How can a small helical protein grip a surface that is both greasy and acidic? This site on the PTS EIIA type-4 domain-containing protein from Enorma mixes aliphatic and aromatic side chains with a tail rich in aspartate and glutamate. Nonpolar groups benefit from burial, whereas charged groups pay for losing their water unless they find a partner.

The target sequence is: MIGLIVTGHAHFATGVTSALELLAGTLQDVAIIDYEGTQAPEELQAEISKAIEGFAEADGVLICTDILGGTPFKCAATIATGDARVRVVTGTNLALLISAYFAHTGATDADALAVQALEEARNGAVKFELAVSAGGDDDEEL

We begin from this helical minibinder of 69 residues: SESARMYAHARRAFRRLAEELEAYLRSQGVSPEDTRQIKRFFLREARRTLPVIERGLRAVEAAERRRQQ

Modelled complex:
Amino acid sequence: MIGLIVTGHAHFATGVTSALELLAGTLQDVAIIDYEGTQAPEELQAEISKAIEGFAEADGVLICTDILGGTPFKCAATIATGDARVRVVTGTNLALLISAYFAHTGATDADALAVQALEEARNGAVKFELAVSAGGDDDEEL
Amino acid sequence: SESARMYAHARRAFRRLAEELEAYLRSQGVSPEDTRQIKRFFLREARRTLPVIERGLRAVEAAERRRQQ
């Protein structure tokens, strides 16, 4: 099992995980940490470290952050330099979290989970386009 | 199983999104042809995403079976 931490500026973490709940229902083994900018960076880092302590029995922790180089990232990266169980990803979107969340309780390698989640983040960011007609009636249902 | 219930929940959510999309487009006077093409676009992405979910849930089931051995 890999513990998940979602953290970002303002309401990024609560916002993106509320959308994930549409597909997943109530989330399990996910810490959701907003950085609203009033905390010192050290205070945010302590909140993240405390969430990691809540995953003491996990095989690892994956920290999903918003802006590369932002305070959530800097705190997460600092923690990761001292803890080999921890991996950090940036540019978190809903596709990233769909991939990570539905796999995380069965995963045992935080690095492998991070790599697959990043791949899906890139795959799930698509431009709307009207398709060239090639489908039949079966294309109109799941 | 828990994984089967989670998958069924996600699949129902995608199915409902498709229905709501189609109904909204019709209510806005979008042509039947454009409505079909937009729905195909959505379903293509849903059909890509559901295997990602299923693959994750199958890995969870496999991990649970290993713990029982």

All structures and binding effects here are computed, and only experiments could confirm them. Each design is made from the best one so far, called the parent.

What happens if we change the binder's Met6 to Arg and Arg15 to Gln in the first helix, and Ala59 to Ile in the second? The starting design cannot be placed reliably on the target, so the old contacts are unknown. The new design ranks better and becomes the parent. Ile59 rests against target Gly106, Arg6 grazes target Tyr101 and Phe102, and Gln15 just reaches target Leu142. These modest contacts do not reveal which edit matters.

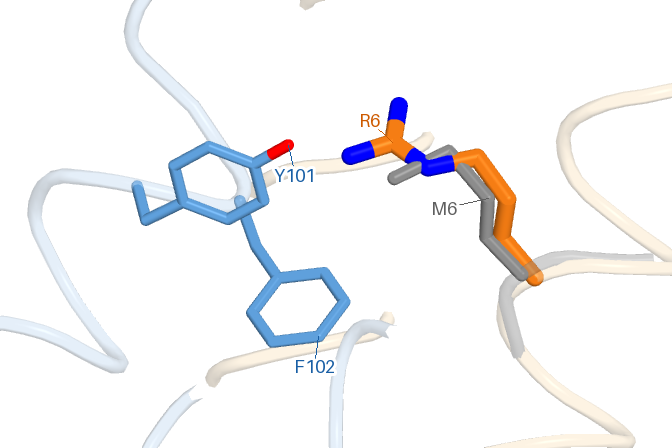
Met6 to Arg near target Tyr101 and Phe102, with the old side chain in gray, the new one in orange and target residues in blue. These views use one predicted model apiece and draw its polar contacts as dashes; a bond that most other predictions lack is treated as absent in the text.

What about His9 to Asn, Gln15 to Leu and Arg48 to Lys? In the first helix, His9 skims the target from Glu21 to Gly25 and Gln15 brushes target Leu142. In the second, Arg48 forms a salt bridge with target Glu120 and lies against target Asn123. This design ranks worse, and the parent stays. No dependable binding arrangement emerges, so there are no new contacts to explain the loss.

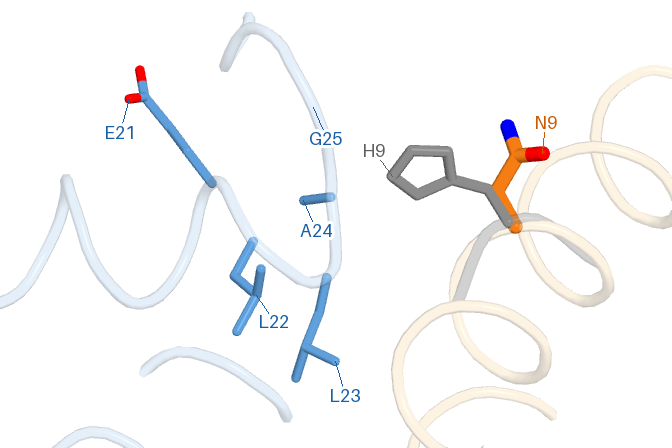
His9 to Asn beside target residues Glu21 to Gly25.

Suppose we take His9 to Tyr instead, along with Gln37 to Leu in the second helix? His9 has only its light contact, and Gln37 is similarly tentative along the target loop from Leu130 to Ser133. The pair is expected to enhance affinity, and both edits are kept. Tyr9 settles against target Leu23, Ala24 and Gly25, while Leu37 meets target Leu130. Both plausibly bury more nonpolar surface, though their shares cannot be separated.

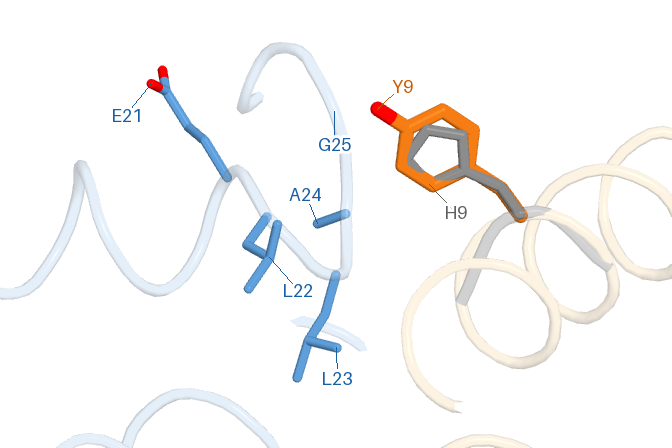
His9 to Tyr beside target residues Glu21 to Gly25.

How does the second helix respond to Lys39 to Arg and Arg47 to Tyr? Lys39 donates a hydrogen bond to the backbone of target Glu140, and Arg47 to that of target Glu141. The design ranks far worse than the parent and is dropped. Its position on the target becomes uncertain. Removing a positive charge beside the acidic tail is a likely cause, although the bulkier end of Arg39 could also interfere.

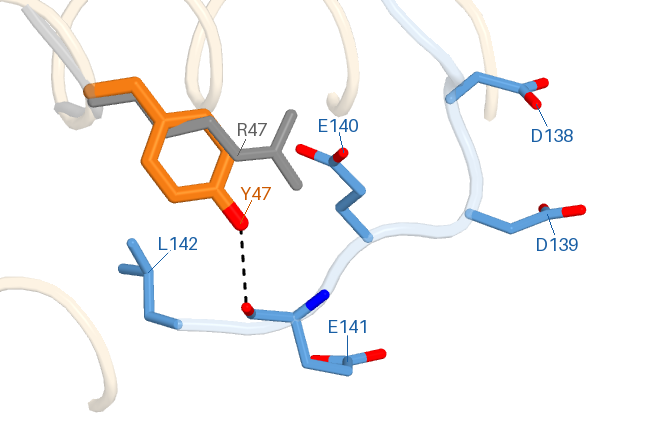
Arg47 to Tyr beside the target tail, Asp138 to Leu142.

What would you predict for Arg6 to Leu, Phe14 to Asn and Leu37 to His? Arg6 grazes target Tyr101, Phe102 and Thr105, Phe14 in the first helix presses against target Leu23 and Leu142, and Leu37 meets target Leu130. These edits are expected to reduce affinity sharply, and none is kept. The binder no longer docks convincingly. Putting polar side chains where nonpolar ones meet leucines probably costs favorable burial, but no single edit can be blamed.

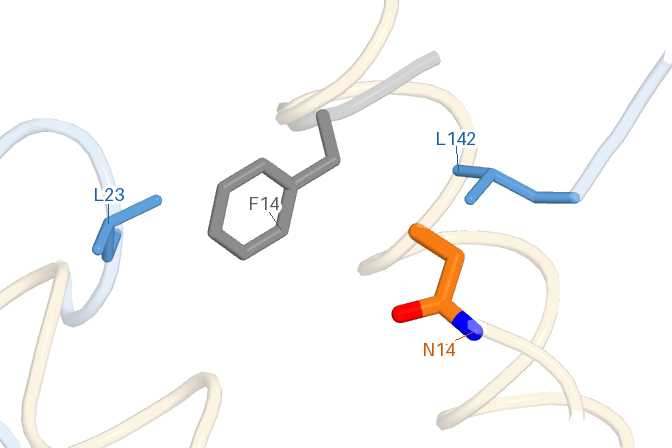
Phe14 to Asn, with the variant laid onto the parent's pose beside target Leu23 and Leu142.

What does Pro51 to Ala do alone? This proline lies within the second helix and has no persistent contact with the target. The design ranks better, so Ala51 joins the parent. Alanine makes no lasting contact either, but its neighbors shift. Binder Arg55 takes over the salt bridge to target Glu120 from Arg48, which trades packing against target Asn123 for a hydrogen bond to its backbone. Binder Leu57 loses a backbone hydrogen bond with target Phe102. Proline lacks the amide hydrogen that a regular helix needs, so its removal probably lets the helix sit more favorably.

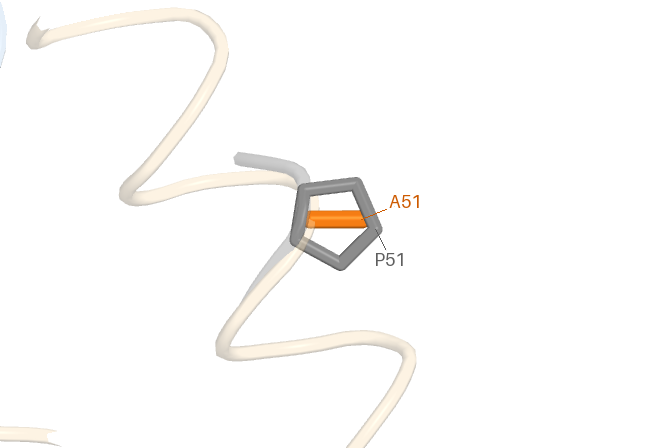
Pro51 to Ala, with no target residue near enough to be drawn.

Now what about Glu45 to Gln and Glu54 to Arg, both in the second helix? Glu45 lies against target Val126, and Glu54 has no regular partner on the target. The ranking is essentially unchanged, and the parent stays. Gln45 still meets Val126, Arg54 finds no partner, and binder Leu57 regains its backbone bond with target Phe102. Simply making the binder more positive seems insufficient, even against an acidic target.

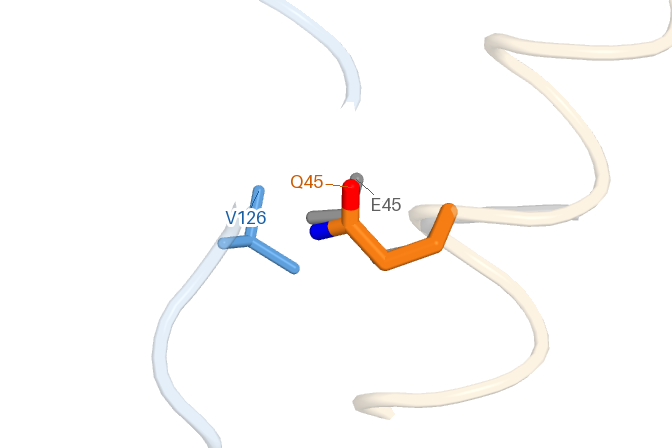
Glu45 to Gln beside target Val126.

What if Glu54 to Arg comes with Arg40 to Gln? Arg40, also in the second helix, makes glancing contact with target Val132 and Asp137, while Glu54 is unengaged. This combination ranks worse and is set aside. Gln40 brushes target Gly136 and Arg54 stays free. Binder Phe14 and Ala46 gain packing against target Leu142, and Leu57 recovers its backbone bond, so the contacts do not explain the decline. Weaker attraction to the acidic tail is one possibility.

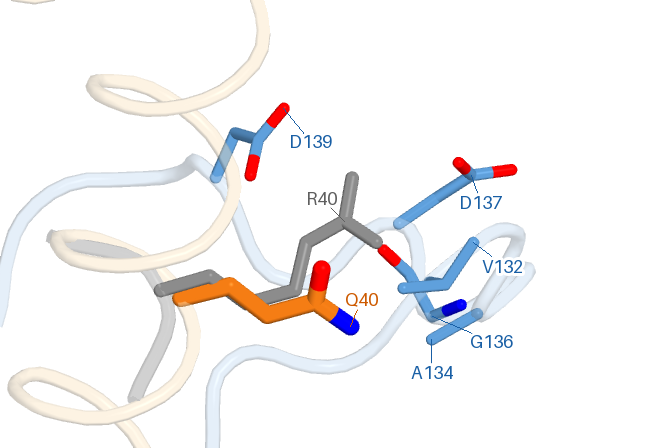
Arg40 to Gln near target Val132, Gly136, Asp137 and Asp139.

How do Asp34 to Gln and Val60 to Tyr fare, toward opposite ends of the second helix? Asp34 just reaches target Leu130, and Val60 fits against target Ala103. The design ranks far worse, leaving the parent in place. Gln34 keeps the faint contact, while Tyr60 lies on target Thr105 and Gly106 instead. Binder Gln15 closes on target Leu142, but Arg48 loses its hydrogen bond to target Asn123. The ring may be too large for valine's place, although the edit at 34 could contribute.

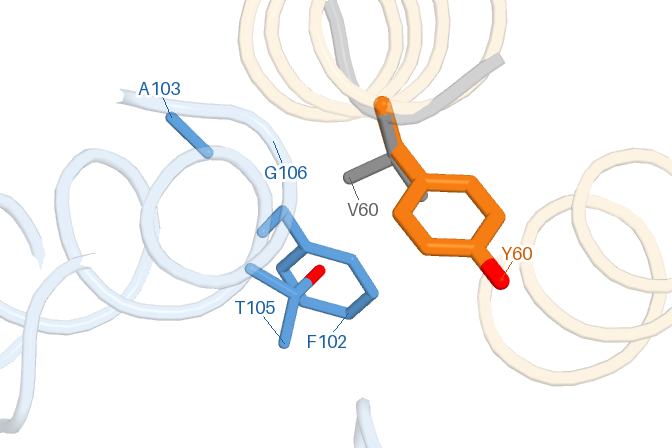
Val60 to Tyr near target Phe102, Ala103, Thr105 and Gly106.

What follows from Arg11 to Asp and Arg55 to Lys? Arg11, in the first helix, lies along target Leu142 and hydrogen-bonds to its backbone, while Arg55 pairs with target Glu120. The edits are expected to reduce affinity and are discarded. Neither replacement holds a contact, and binder Leu50 loses its packing on Leu142. Aspartate is probably repelled by the acidic end of the target chain, and lysine may lack the reach or geometry for the salt bridge.

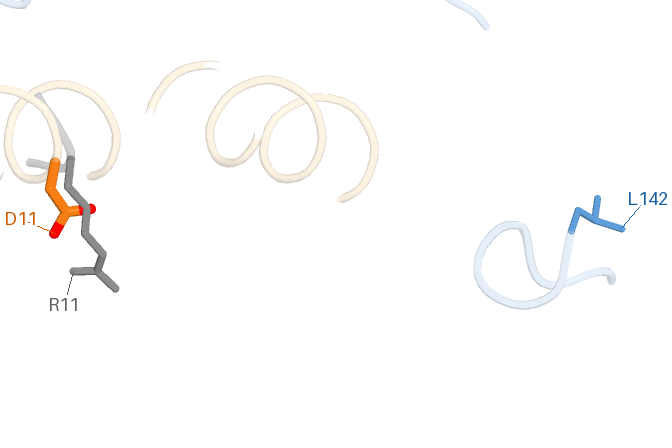
Arg11 to Asp beside target Leu142.

Suppose Glu45 to Gln returns, this time with Thr49 to Phe one helical turn away? Glu45 touches target Val126, and Thr49 touches target Ile98. This design ranks better, and both edits carry forward. Gln45 stays on Val126, while Phe49 spans target Ala95, Ile98 and Gly124. The ring likely covers this nonpolar patch more fully than threonine can. Since the earlier design containing Gln45 ranks level with its parent, Phe49 is the likelier contributor, though it is not tested alone.

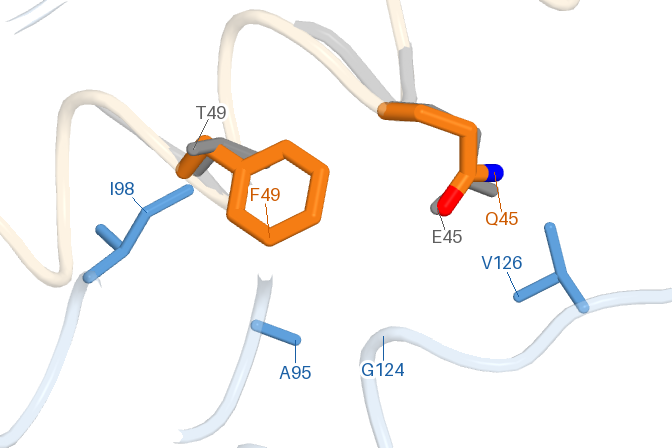
Thr49 to Phe and Glu45 to Gln near target Ala95, Ile98, Gly124 and Val126.

Where do Gln15 to Arg, Asp34 to Leu and Ile59 to Ala take us? Gln15 grazes target Leu142, Asp34 grazes target Leu130, and Ile59 rests on target Gly106. Predicted affinity hardly moves, so the parent is retained. Arg15 and Leu34 fit more closely against those same leucines, and binder Phe41 gains contact with target Lys127, but Ala59 scarcely reaches Gly106. Gains and losses may cancel, or each may be small.

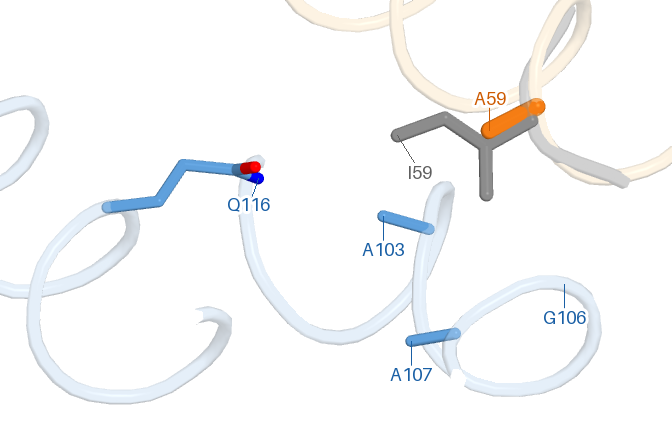
Ile59 to Ala near target Ala103, Gly106, Ala107 and Gln116.

What if we restore the starting residues with Arg6 to Met and Leu37 to Gln? Arg6 skims target Tyr101 and Phe102, and Leu37 sits against target Leu130. The result ranks worse and is not adopted. Met6 makes closer contact with Phe102 and Gln37 still meets Leu130, but binder Ile38 loses its hold on that leucine. A less nonpolar surface facing the loop may be responsible, as may the lost charge at position 6.

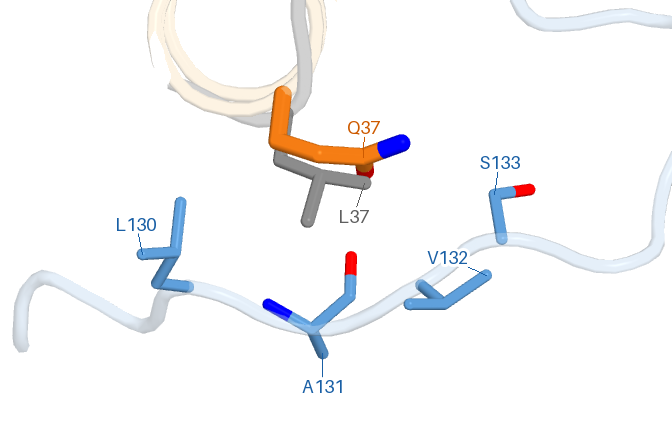
Leu37 to Gln beside target residues Leu130 to Ser133.

How would you rank Tyr9 to His, Arg40 to Gln and Phe41 to Trp? Tyr9 covers target Leu23 to Gly25, Arg40 brushes target Asp138, and Phe41 in the second helix meets target Phe128. Together they are expected to reduce affinity, and the parent stands. His9 loses Gly25, yet Gln40 hydrogen-bonds to Asp138 and Trp41 adds target Val126. Binder Arg36 also gains a salt bridge to Asp138, and Ala46 reaches target Leu142. The contacts alone do not explain the outcome, though earlier designs are consistent with a preference for Tyr9 and Arg40.

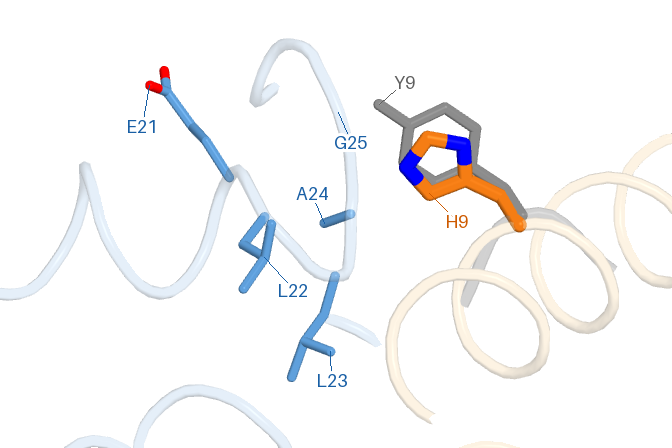
Tyr9 to His beside target residues Glu21 to Gly25.

What comes of pairing Arg48 to Lys with Glu54 to Arg? In this parent, Arg48 both lies against target Asn123 and bonds to its backbone, while Glu54 has no stable contact. The design ranks about level with the parent, which stays. Neither new residue engages the target steadily, and binder Phe41 picks up target Glu129. The Asn123 contact appears dispensable here, unless the other changes compensate for it.

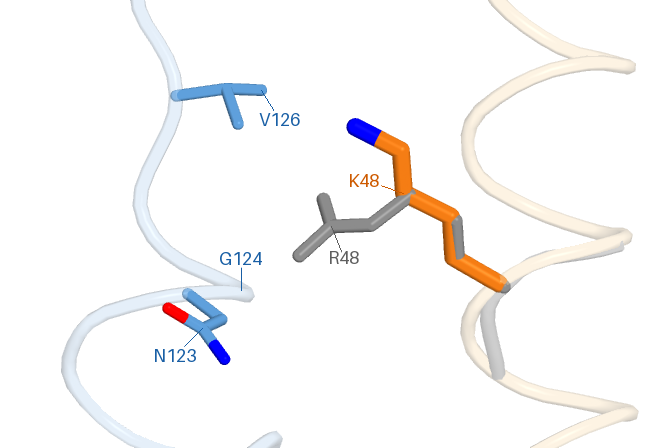
Arg48 to Lys near target Asn123, Gly124 and Val126.

And if we change Ile38 to Gln and Phe41 to Gln? From the second helix, Ile38 fits against target Phe128 and Leu130, and Phe41 shares Phe128. The design ranks worse and is left behind. Gln38 loses steady contact, and Gln41 only grazes Phe128. Farther along, binder Gln45 loses target Val126, Phe49 loses target Gly124, and Arg47 loses its bond to target Glu141. The nonpolar pair probably anchors the loop and supports the neighboring contacts.

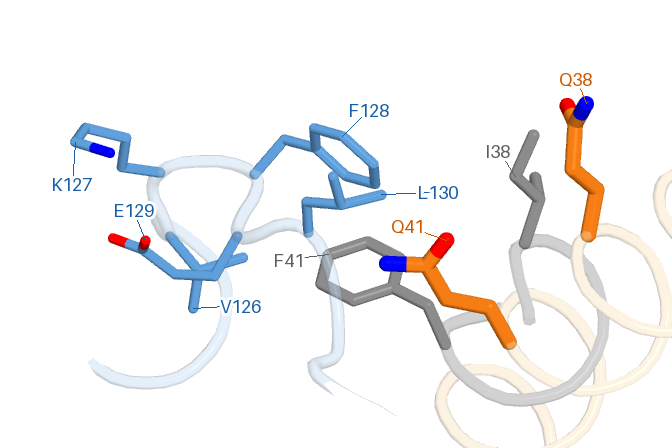
Phe41 to Gln and Ile38 to Gln beside target residues Val126 to Leu130.

What happens with Arg36 to Glu, Arg40 to Glu and Gln45 to Glu, all in the second helix? The arginines lightly touch target Glu140 and Asp138, respectively, and Gln45 rests on target Val126. This set is expected to reduce affinity and is not kept. Glu45 retains Val126, but Glu36 and Glu40 make no lasting contact. Binder Lys39 loses its bond to Glu140, and Leu43 parts from target Glu140 and Glu141. Repulsion of the acidic tail is the likely reason.

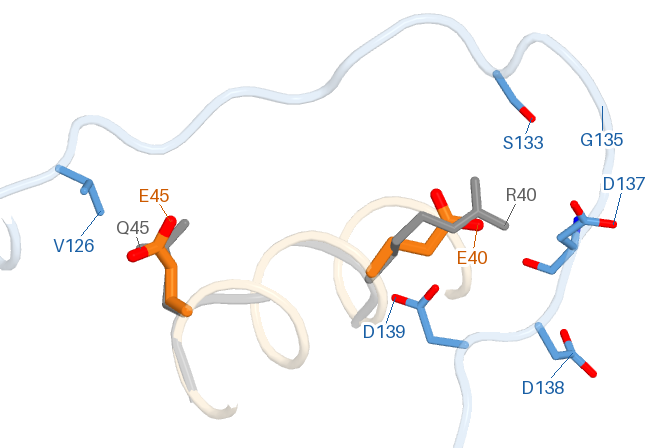
Arg40 to Glu and Gln45 to Glu near target Val126, Asp137, Asp138 and Asp139.

The best design overall is therefore the parent carrying Arg6, Tyr9, Gln15, Leu37, Gln45, Phe49, Ala51 and Ile59. It ranks far better than the start, and its interface is predicted with confidence.

Its sequence is: SESARRYAYARRAFQRLAEELEAYLRSQGVSPEDTRLIKRFFLRQARRFLAVIERGLRIVEAAERRRQQ

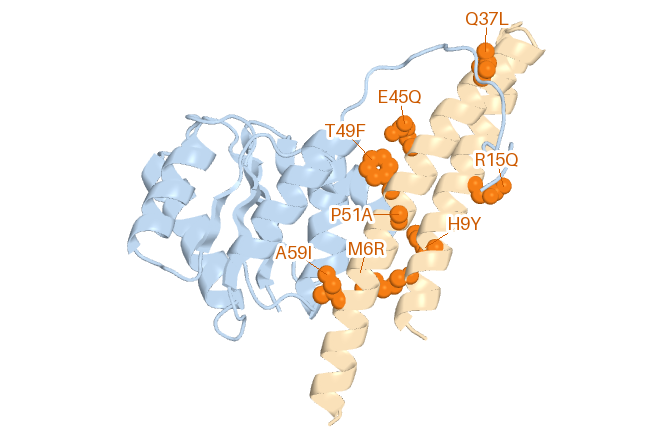
The final complex, with the target in pale blue, the binder in pale orange and side chains that differ from the start as orange spheres.

So what does this target want from a binder? The predictions favor nonpolar side chains on its greasy patches. In the first helix, aromatic Tyr9 and Phe14 join Leu17 to cover target Leu22 to Gly25. In the second, Leu37, Ile38 and Phe41 hold target Phe128 and Leu130, and Phe49 covers target Ala95 and Ile98. Binder Ile53, Leu57 and a compact Val60 continue that surface over target Phe102 and Ala103.

Near acidic residues, the predictions favor long, positive hydrogen-bond donors: binder Arg11, Lys39 and Arg47 at the backbone of the target's tail, Arg40 nearby, and Arg55 opposite target Glu120. They also prefer alanine to proline at binder position 51, the only edit tested alone. With the caution that the other evidence comes from combined edits, they argue against polar replacements in the nonpolar patches, acidic residues facing the tail, and a bulky ring at position 60.